# Shaping a minibinder for a Nocardia ANTAR protein

The target was an ANTAR domain-containing protein from Nocardia.

Target sequence: MGYTAEQRQGAWLEAIAVVEALRAGDKTLARQVLATSPHPGPALDGVLRLTSVLLHSIPPTQIDSLLTVAYRSAPPPPIPHPPHLP

Starting binder: MISRRSRRILARFVERASRSSESVFRQQVRQLIAILKRRYSRSTIRADLEYFARQAGPRADLFRRVAREALDA

Computed backbone of the complex, before any changes:
Amino acid sequence: MGYTAEQRQGAWLEAIAVVEALRAGDKTLARQVLATSPHPGPALDGVLRLTSVLLHSIPPTQIDSLLTVAYRSAPPPPIPHPPHLP
Amino acid sequence: MISRRSRRILARFVERASRSSESVFRQQVRQLIAILKRRYSRSTIRADLEYFARQAGPRADLFRRVAREALDA
């Protein structure tokens, strides 16, 4: 709970790197940034904050449609890519 | 050899860290090396250290010292 301004800044830079990695489709790099973080709680909070900002910029009906599809789908298998959608 | 996509993302990470406090920068450089060590050999990482150092701008010398320390640890 009590993180310094420096710890929060470092974690914020990590969160940005995670989002950039995901944008580039490099999920392995995104995982590695989080796995090496000295403050993974704040880093994850940063990712959640950026994700929330991004989702709020998308029309709600588009989000609802995506989540309906996701709810109806089987959970994705571990790597490699899922073989089907229920 | 470090992939072009990963290099670009990590270069921006270094460049942004270089504008933070020295304490944050040192920690982020150690984190960079930790990330690279999970995917690449020490010799591969050494070959690209100068590329990352250039992203650190005025802190390039500090980058080199911290990165070499972390790599040799």
């Amino acid at each position: 709970m009590g993180y310094t301004a420096e710890q929060r800044q470092g974690a914020w830079l990590e969160a940005i790197a995670v989002v950039e990695a995901l944008r580039a489709g490099d999920k392995t790099l995104a995982r590695q940034v989080l796995a090496t973080s000295p403050h993974p709680g704040p880093a994850l909070d940063g990712v959640l904050r950026l994700t929330s900002v991004l989702l709020h910029s998308i029309p709600p009906t588009q989000i609802d449609s995506l989540l309906t599809v996701a709810y109806r789908s089987a959970p994705p298998p571990p790597i490699p890519h899922p073989p089907h959608l229920p | 050899m470090i992939s072009r996509r990963s290099r670009r993302i990590l270069a921006r990470f270094v460049e942004r860290a270089s504008r933070s406090s020295e304490s944050v920068f040192r920690q982020q450089v150690r984190q960079l090396i930790a990330i690279l060590k999970r995917r690449y050999s020490r010799s591969t990482i050494r070959a690209d250290l100068e590329y990352f150092a250039r992203q650190a701008g005025p802190r390039a010398d500090l980058f080199r010292r911290v990165a070499r320390e972390a790599l040799d640890a």

All structures and binding outcomes here were computed, not measured.

## The faces of the two binder helices

Against the starting design, the I35->M variant lost heavily on predicted affinity. On the binder's second helix, both side chains rested against target Q32, V33 and T36, so the contacts alone did not explain the loss. Compact, branched isoleucine may have fitted better than flexible methionine.

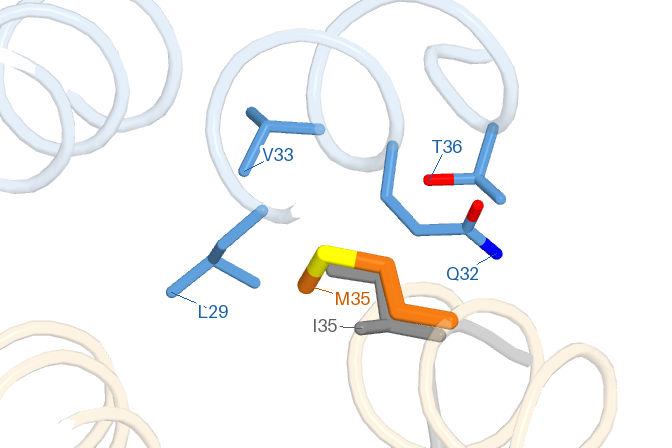
I35->M beside target L29, Q32, V33 and T36, with the old side chain gray, the new one orange and target residues blue. Throughout, dashed lines are the polar contacts of just the one model drawn; the text counts only contacts that most of the models share.

According to the model, combining I9->D, R12->N and A17->R likely diminished binding sharply. On the first helix, I9 had nestled against target E20, A21 and L29, R12 had formed a salt bridge with E20, and binder A17 had grazed target L13. The variant could not be placed reliably, but adding an acid near E20 while removing a positive partner plausibly hurt.

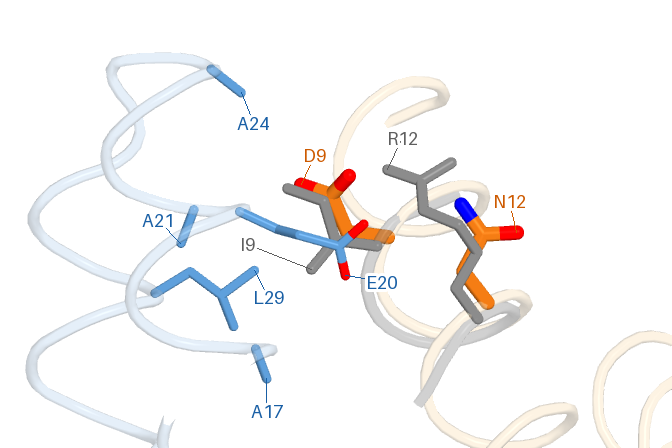
I9->D and R12->N, overlaid on the earlier pose, with target E20, A21 and L29.

Together, R12->K, F13->L and Q31->N were expected to weaken binding greatly. Besides the R12 salt bridge, these changes involved F13, which lay against target L13 and E14, and Q31, which hydrogen-bonded to target T36 and the V33 backbone. No dependable pose emerged. The replacements kept their chemical class but perhaps lacked the necessary reach.

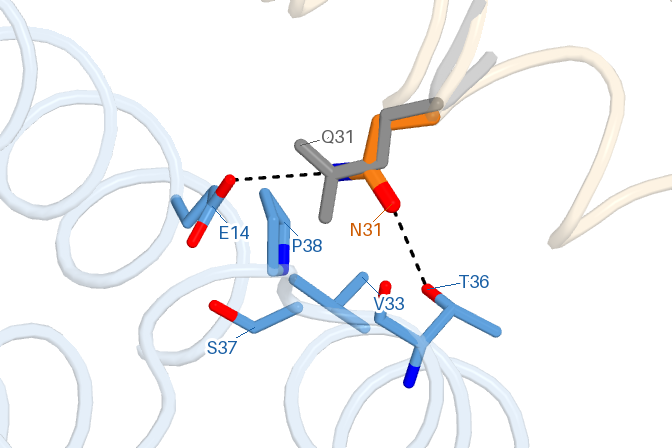
Q31->N with target E14, V33 and T36.

## The edges near the target's loops

For Q27->E, the predicted call was no real difference. On the second helix, glutamate kept glutamine's contact with target P38 and added a hydrogen bond to H39 in the same loop. That brought no clear benefit, and the starting sequence remained the working design.

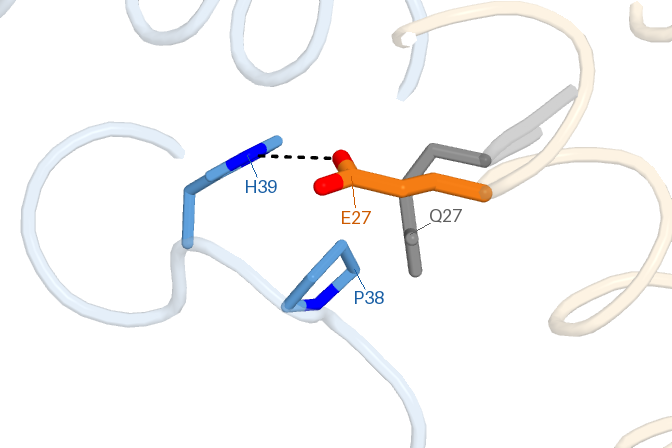
Q27->E beside target P38 and H39.

Against the working design, the R5->E variant won on predicted affinity and was carried forward. This first-helix position still touched target A24, though it lost arginine's hydrogen bond to that residue's backbone, and binder R12 now sat near the like-charged target R23. Neither shift explained the gain. Reducing the positive charge of an arginine-rich helix may have helped.

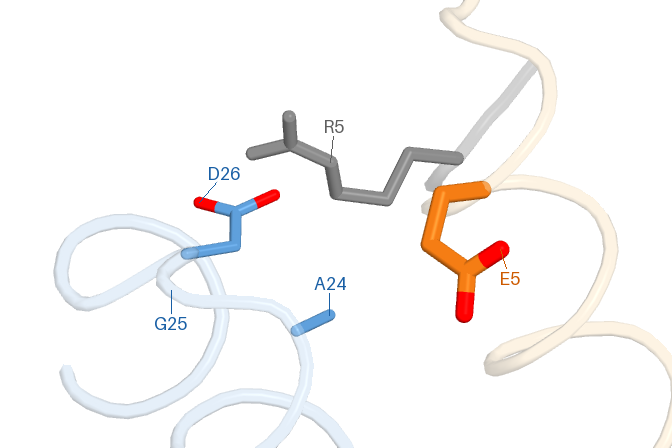
R5->E with target A24, G25 and D26.

## Along the target helix bearing Q32 and T36

The model suggested that I35->R likely diminished binding severely. Isoleucine's packing against target Q32, V33 and T36 gave way to an uncertain binding arrangement. Burying a charge is costly, but since neutral methionine also fared badly, side-chain shape seemed to matter too.

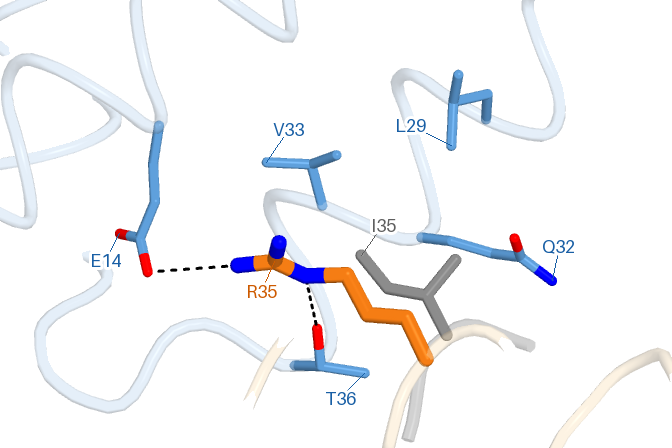
I35->R among target L29, Q32, V33 and T36.

L10->T, R16->M and Q31->D were jointly expected to weaken binding substantially. Binder L10 had touched target L29, R16 had paired with target E20, and Q31 had hydrogen-bonded to target E14, V33 and T36. Without a trustworthy pose, reduced hydrophobic contact, a missing salt bridge and repulsion from E14 all remained possible causes.

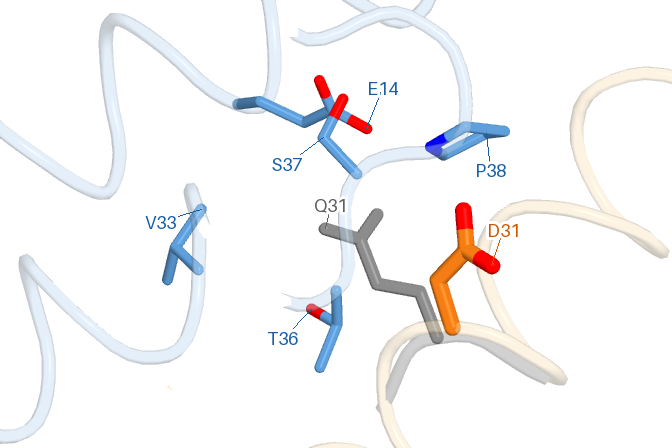
Q31->D, overlaid on the earlier pose, with target E14, V33 and T36.

The computed call on R39->E was about even, so arginine stayed. At this end of the second helix, packing against target T28 and Q32 was exchanged for a hydrogen bond to Q32, while binder Q31 lost its bond to target E14. Gains and losses may have cancelled.

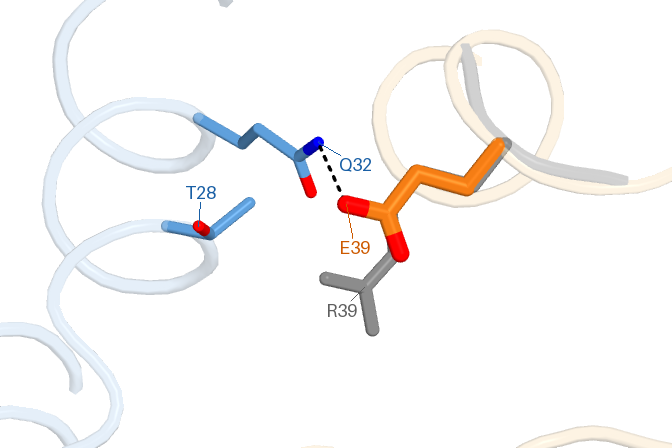
R39->E near target T28 and Q32, with the old binder overlaid on the new pose.

## The D26 and P38 loops

The variant combining E5->I, S6->K and L10->I lost badly to the working design on predicted affinity. On the first helix, E5 had touched target A24, S6 had hydrogen-bonded to target D26, and L10 had met target L29. The new pose was unreliable. Lysine can pair with aspartate, but may have been too large here, and the other changes could equally have contributed.

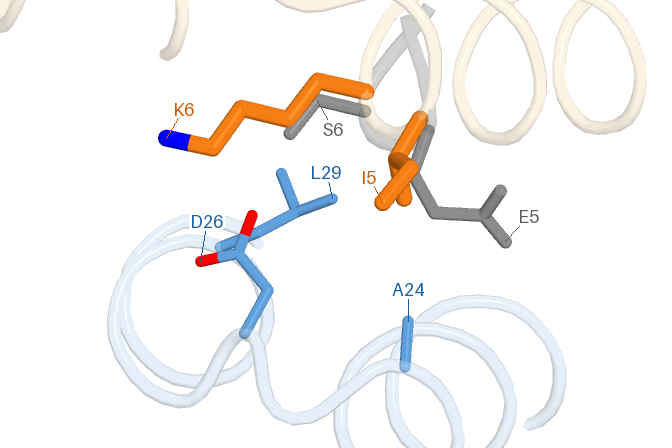
S6->K and E5->I, overlaid on the earlier pose, with target A24, D26 and L29.

By the model's account, Q27->M likely had little effect on binding, and it was not kept. Methionine still leaned on target P38 but lacked the hydrogen bond to H39 that glutamine made in the working design. Elsewhere, binder Q28 gained a bond to target E14, and R12 no longer sat close to target R23, possibly compensating.

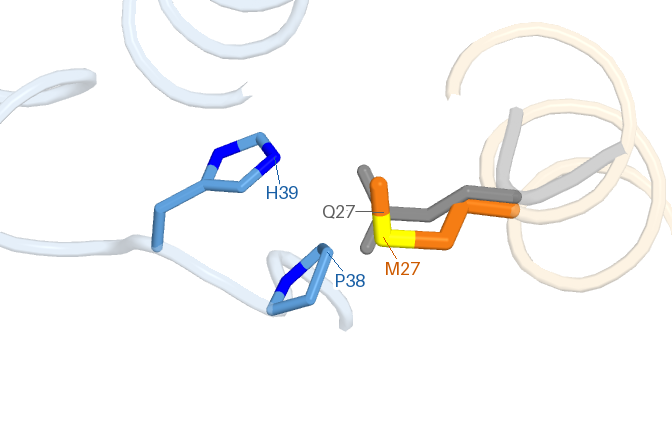
Q27->M beside target P38 and H39.

## The second helix between target E14 and P38

Q31->H was expected to improve binding, and it joined the working design. Histidine preserved glutamine's hydrogen bonds to target E14, T36 and the V33 backbone. It added backbone bonds to target T36 and S37, plus packing against V33, S37 and P38. Its ring, which can both donate and accept hydrogen bonds, probably filled this polar niche more fully. Nearby, binder Q28 switched its hydrogen bond from target G10 to E14, and I35 lost contact with target T36.

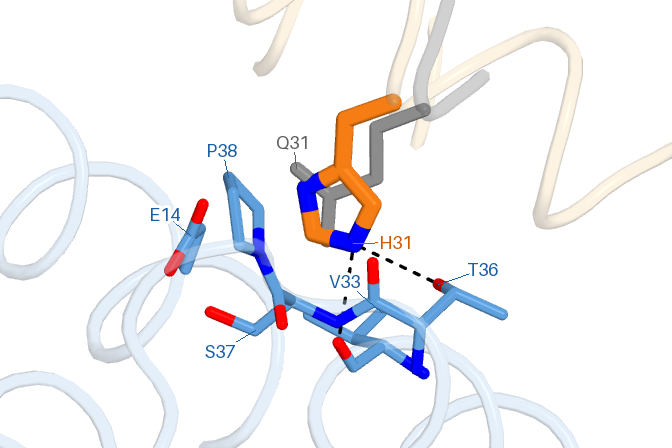
Q31->H among target E14, V33, T36, S37 and P38.

For Q27->E, V29->T and R39->Q together, the predicted call was better, and all three were adopted. E27 retained the contacts with target P38 and H39, while binder position 29 had no consistent partner before or after. Q39 only brushed target T28 and Q32, giving up a salt bridge that R39 had made with target D26. These contacts did not account for the gain, and Q27->E alone had tied earlier, so no single change could take credit.

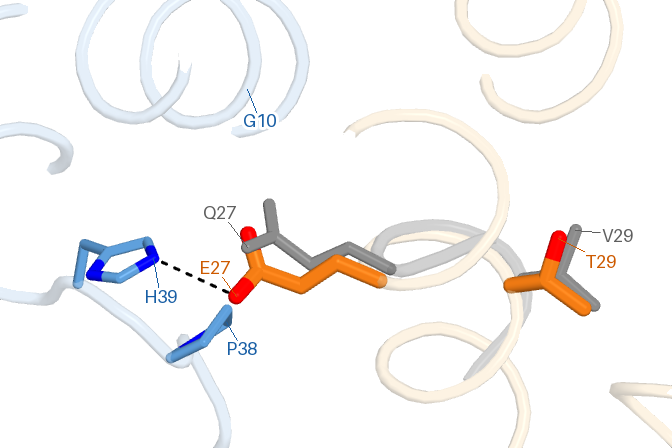
Q27->E and V29->T with target G10, P38 and H39.

## Around target L29 and Q32

Against this working design, the variant with L10->N, S21->G and R38->K lost on modelled affinity. N10 scarcely reached target L29, G21 in the binder's loop lost serine's hydrogen bond to target E6, and K38 still touched target Q32 and T36 but lacked arginine's bond to Q32. Binder S6 and A34 also lost their contacts with target D26 and T36, respectively. Several small losses may have added up.

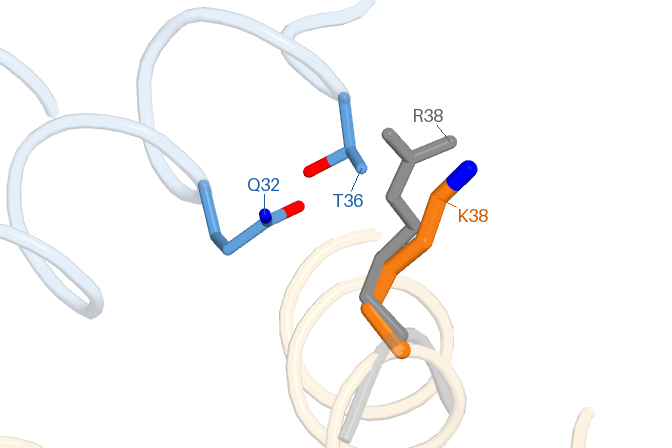
R38->K beside target Q32 and T36.

In the model, I9->L, A17->L and R38->I together likely diminished binding. L9 added contact with target A24, L17 only skimmed target L13, and I38 kept its packing but could not hydrogen-bond to target Q32. Binder E5 and S6 lost their holds on target A24 and D26, while F13 traded target E14 for A17. The added hydrophobicity apparently did not repay those losses.

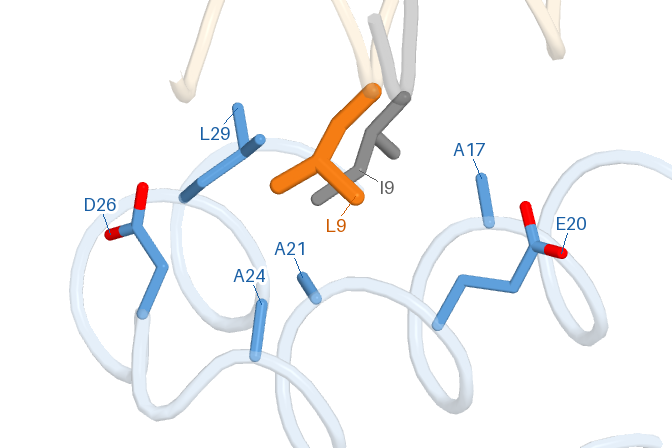
I9->L with target E20, A21, A24 and L29.

## The target's T36 to H39 stretch

E27->G, H31->Q and Q39->R were expected to weaken binding by a wide margin. Glycine gave up target P38 and H39, and Q31 lost histidine's reach to target S37 and P38, although R39 regained packing on target Q32. A looser grip on the target loop was a likely cause.

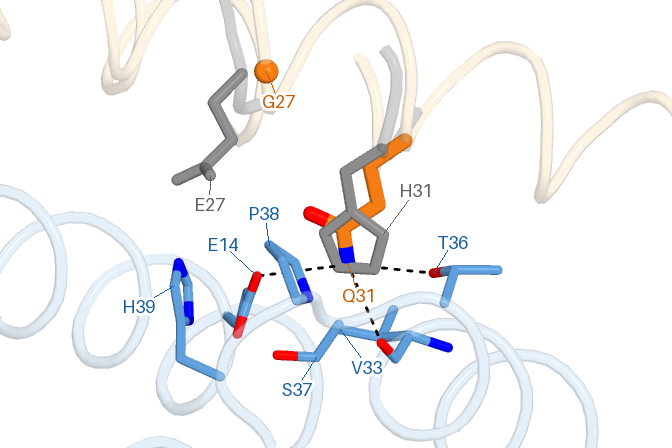
H31->Q and E27->G with target E14, T36, S37, P38 and H39.

The predicted call on S20->N, E27->S and H31->N was much worse. In the binder's loop, N20 turned a glancing contact with target Q9 into packing and a hydrogen bond. However, S27 lost target P38 and H39, and N31 made only a hydrogen bond to target E14. Both shorter side chains probably fell short of the target loop.

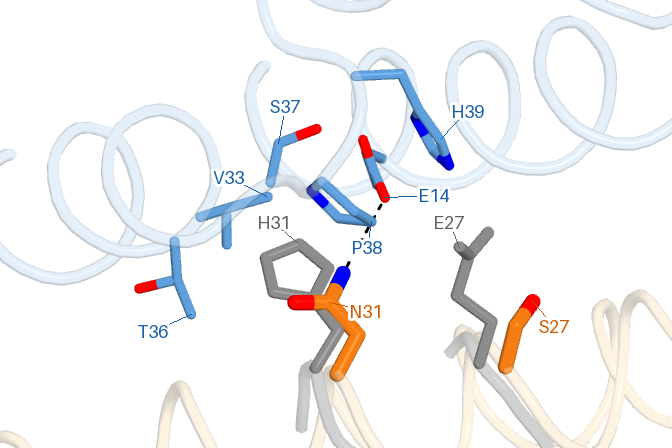
H31->N and E27->S with target E14, T36, S37, P38 and H39.

## The whole interface

The best design carried R5->E, Q27->E, V29->T, Q31->H and R39->Q. It was predicted to bind far better than the start, with a confidently modelled interface.

Final binder: MISRESRRILARFVERASRSSESVFREQTRHLIAILKRQYSRSTIRADLEYFARQAGPRADLFRRVAREALDA

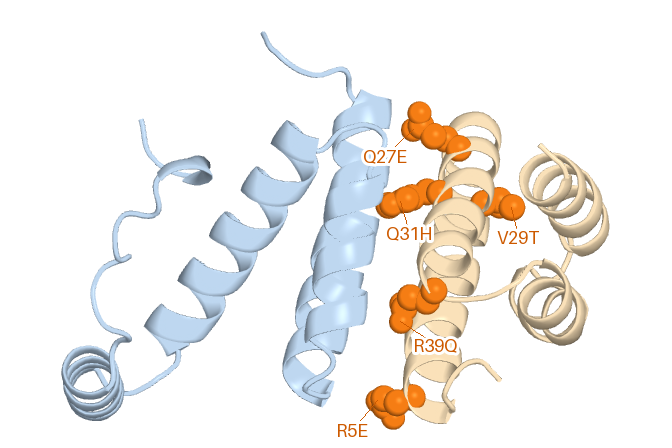
The final complex, with the target pale blue, the binder pale orange and side chains that differ from the start as orange spheres.

On the binder's second helix, the predictions favored histidine at 31 to span target E14 and the V33 to P38 stretch, and isoleucine at 35 against target Q32 and V33. Binder Q28 and R38 supplied supporting hydrogen bonds. Position 27 accepted glutamine, glutamate or methionine, all long enough to reach target P38, while 39 did not need a positive charge.

On the first helix, they favored glutamate over arginine at 5. Less directly, since these positions changed only in groups, they supported a small hydrogen-bonding serine at 6, hydrophobic I9, L10 and F13, and arginines at 12 and 16 to pair with target E20.

The predictions argued against long, flexible side chains at 35 and, more tentatively, against shortening 27 or 31 or placing acids beside target E14 and E20.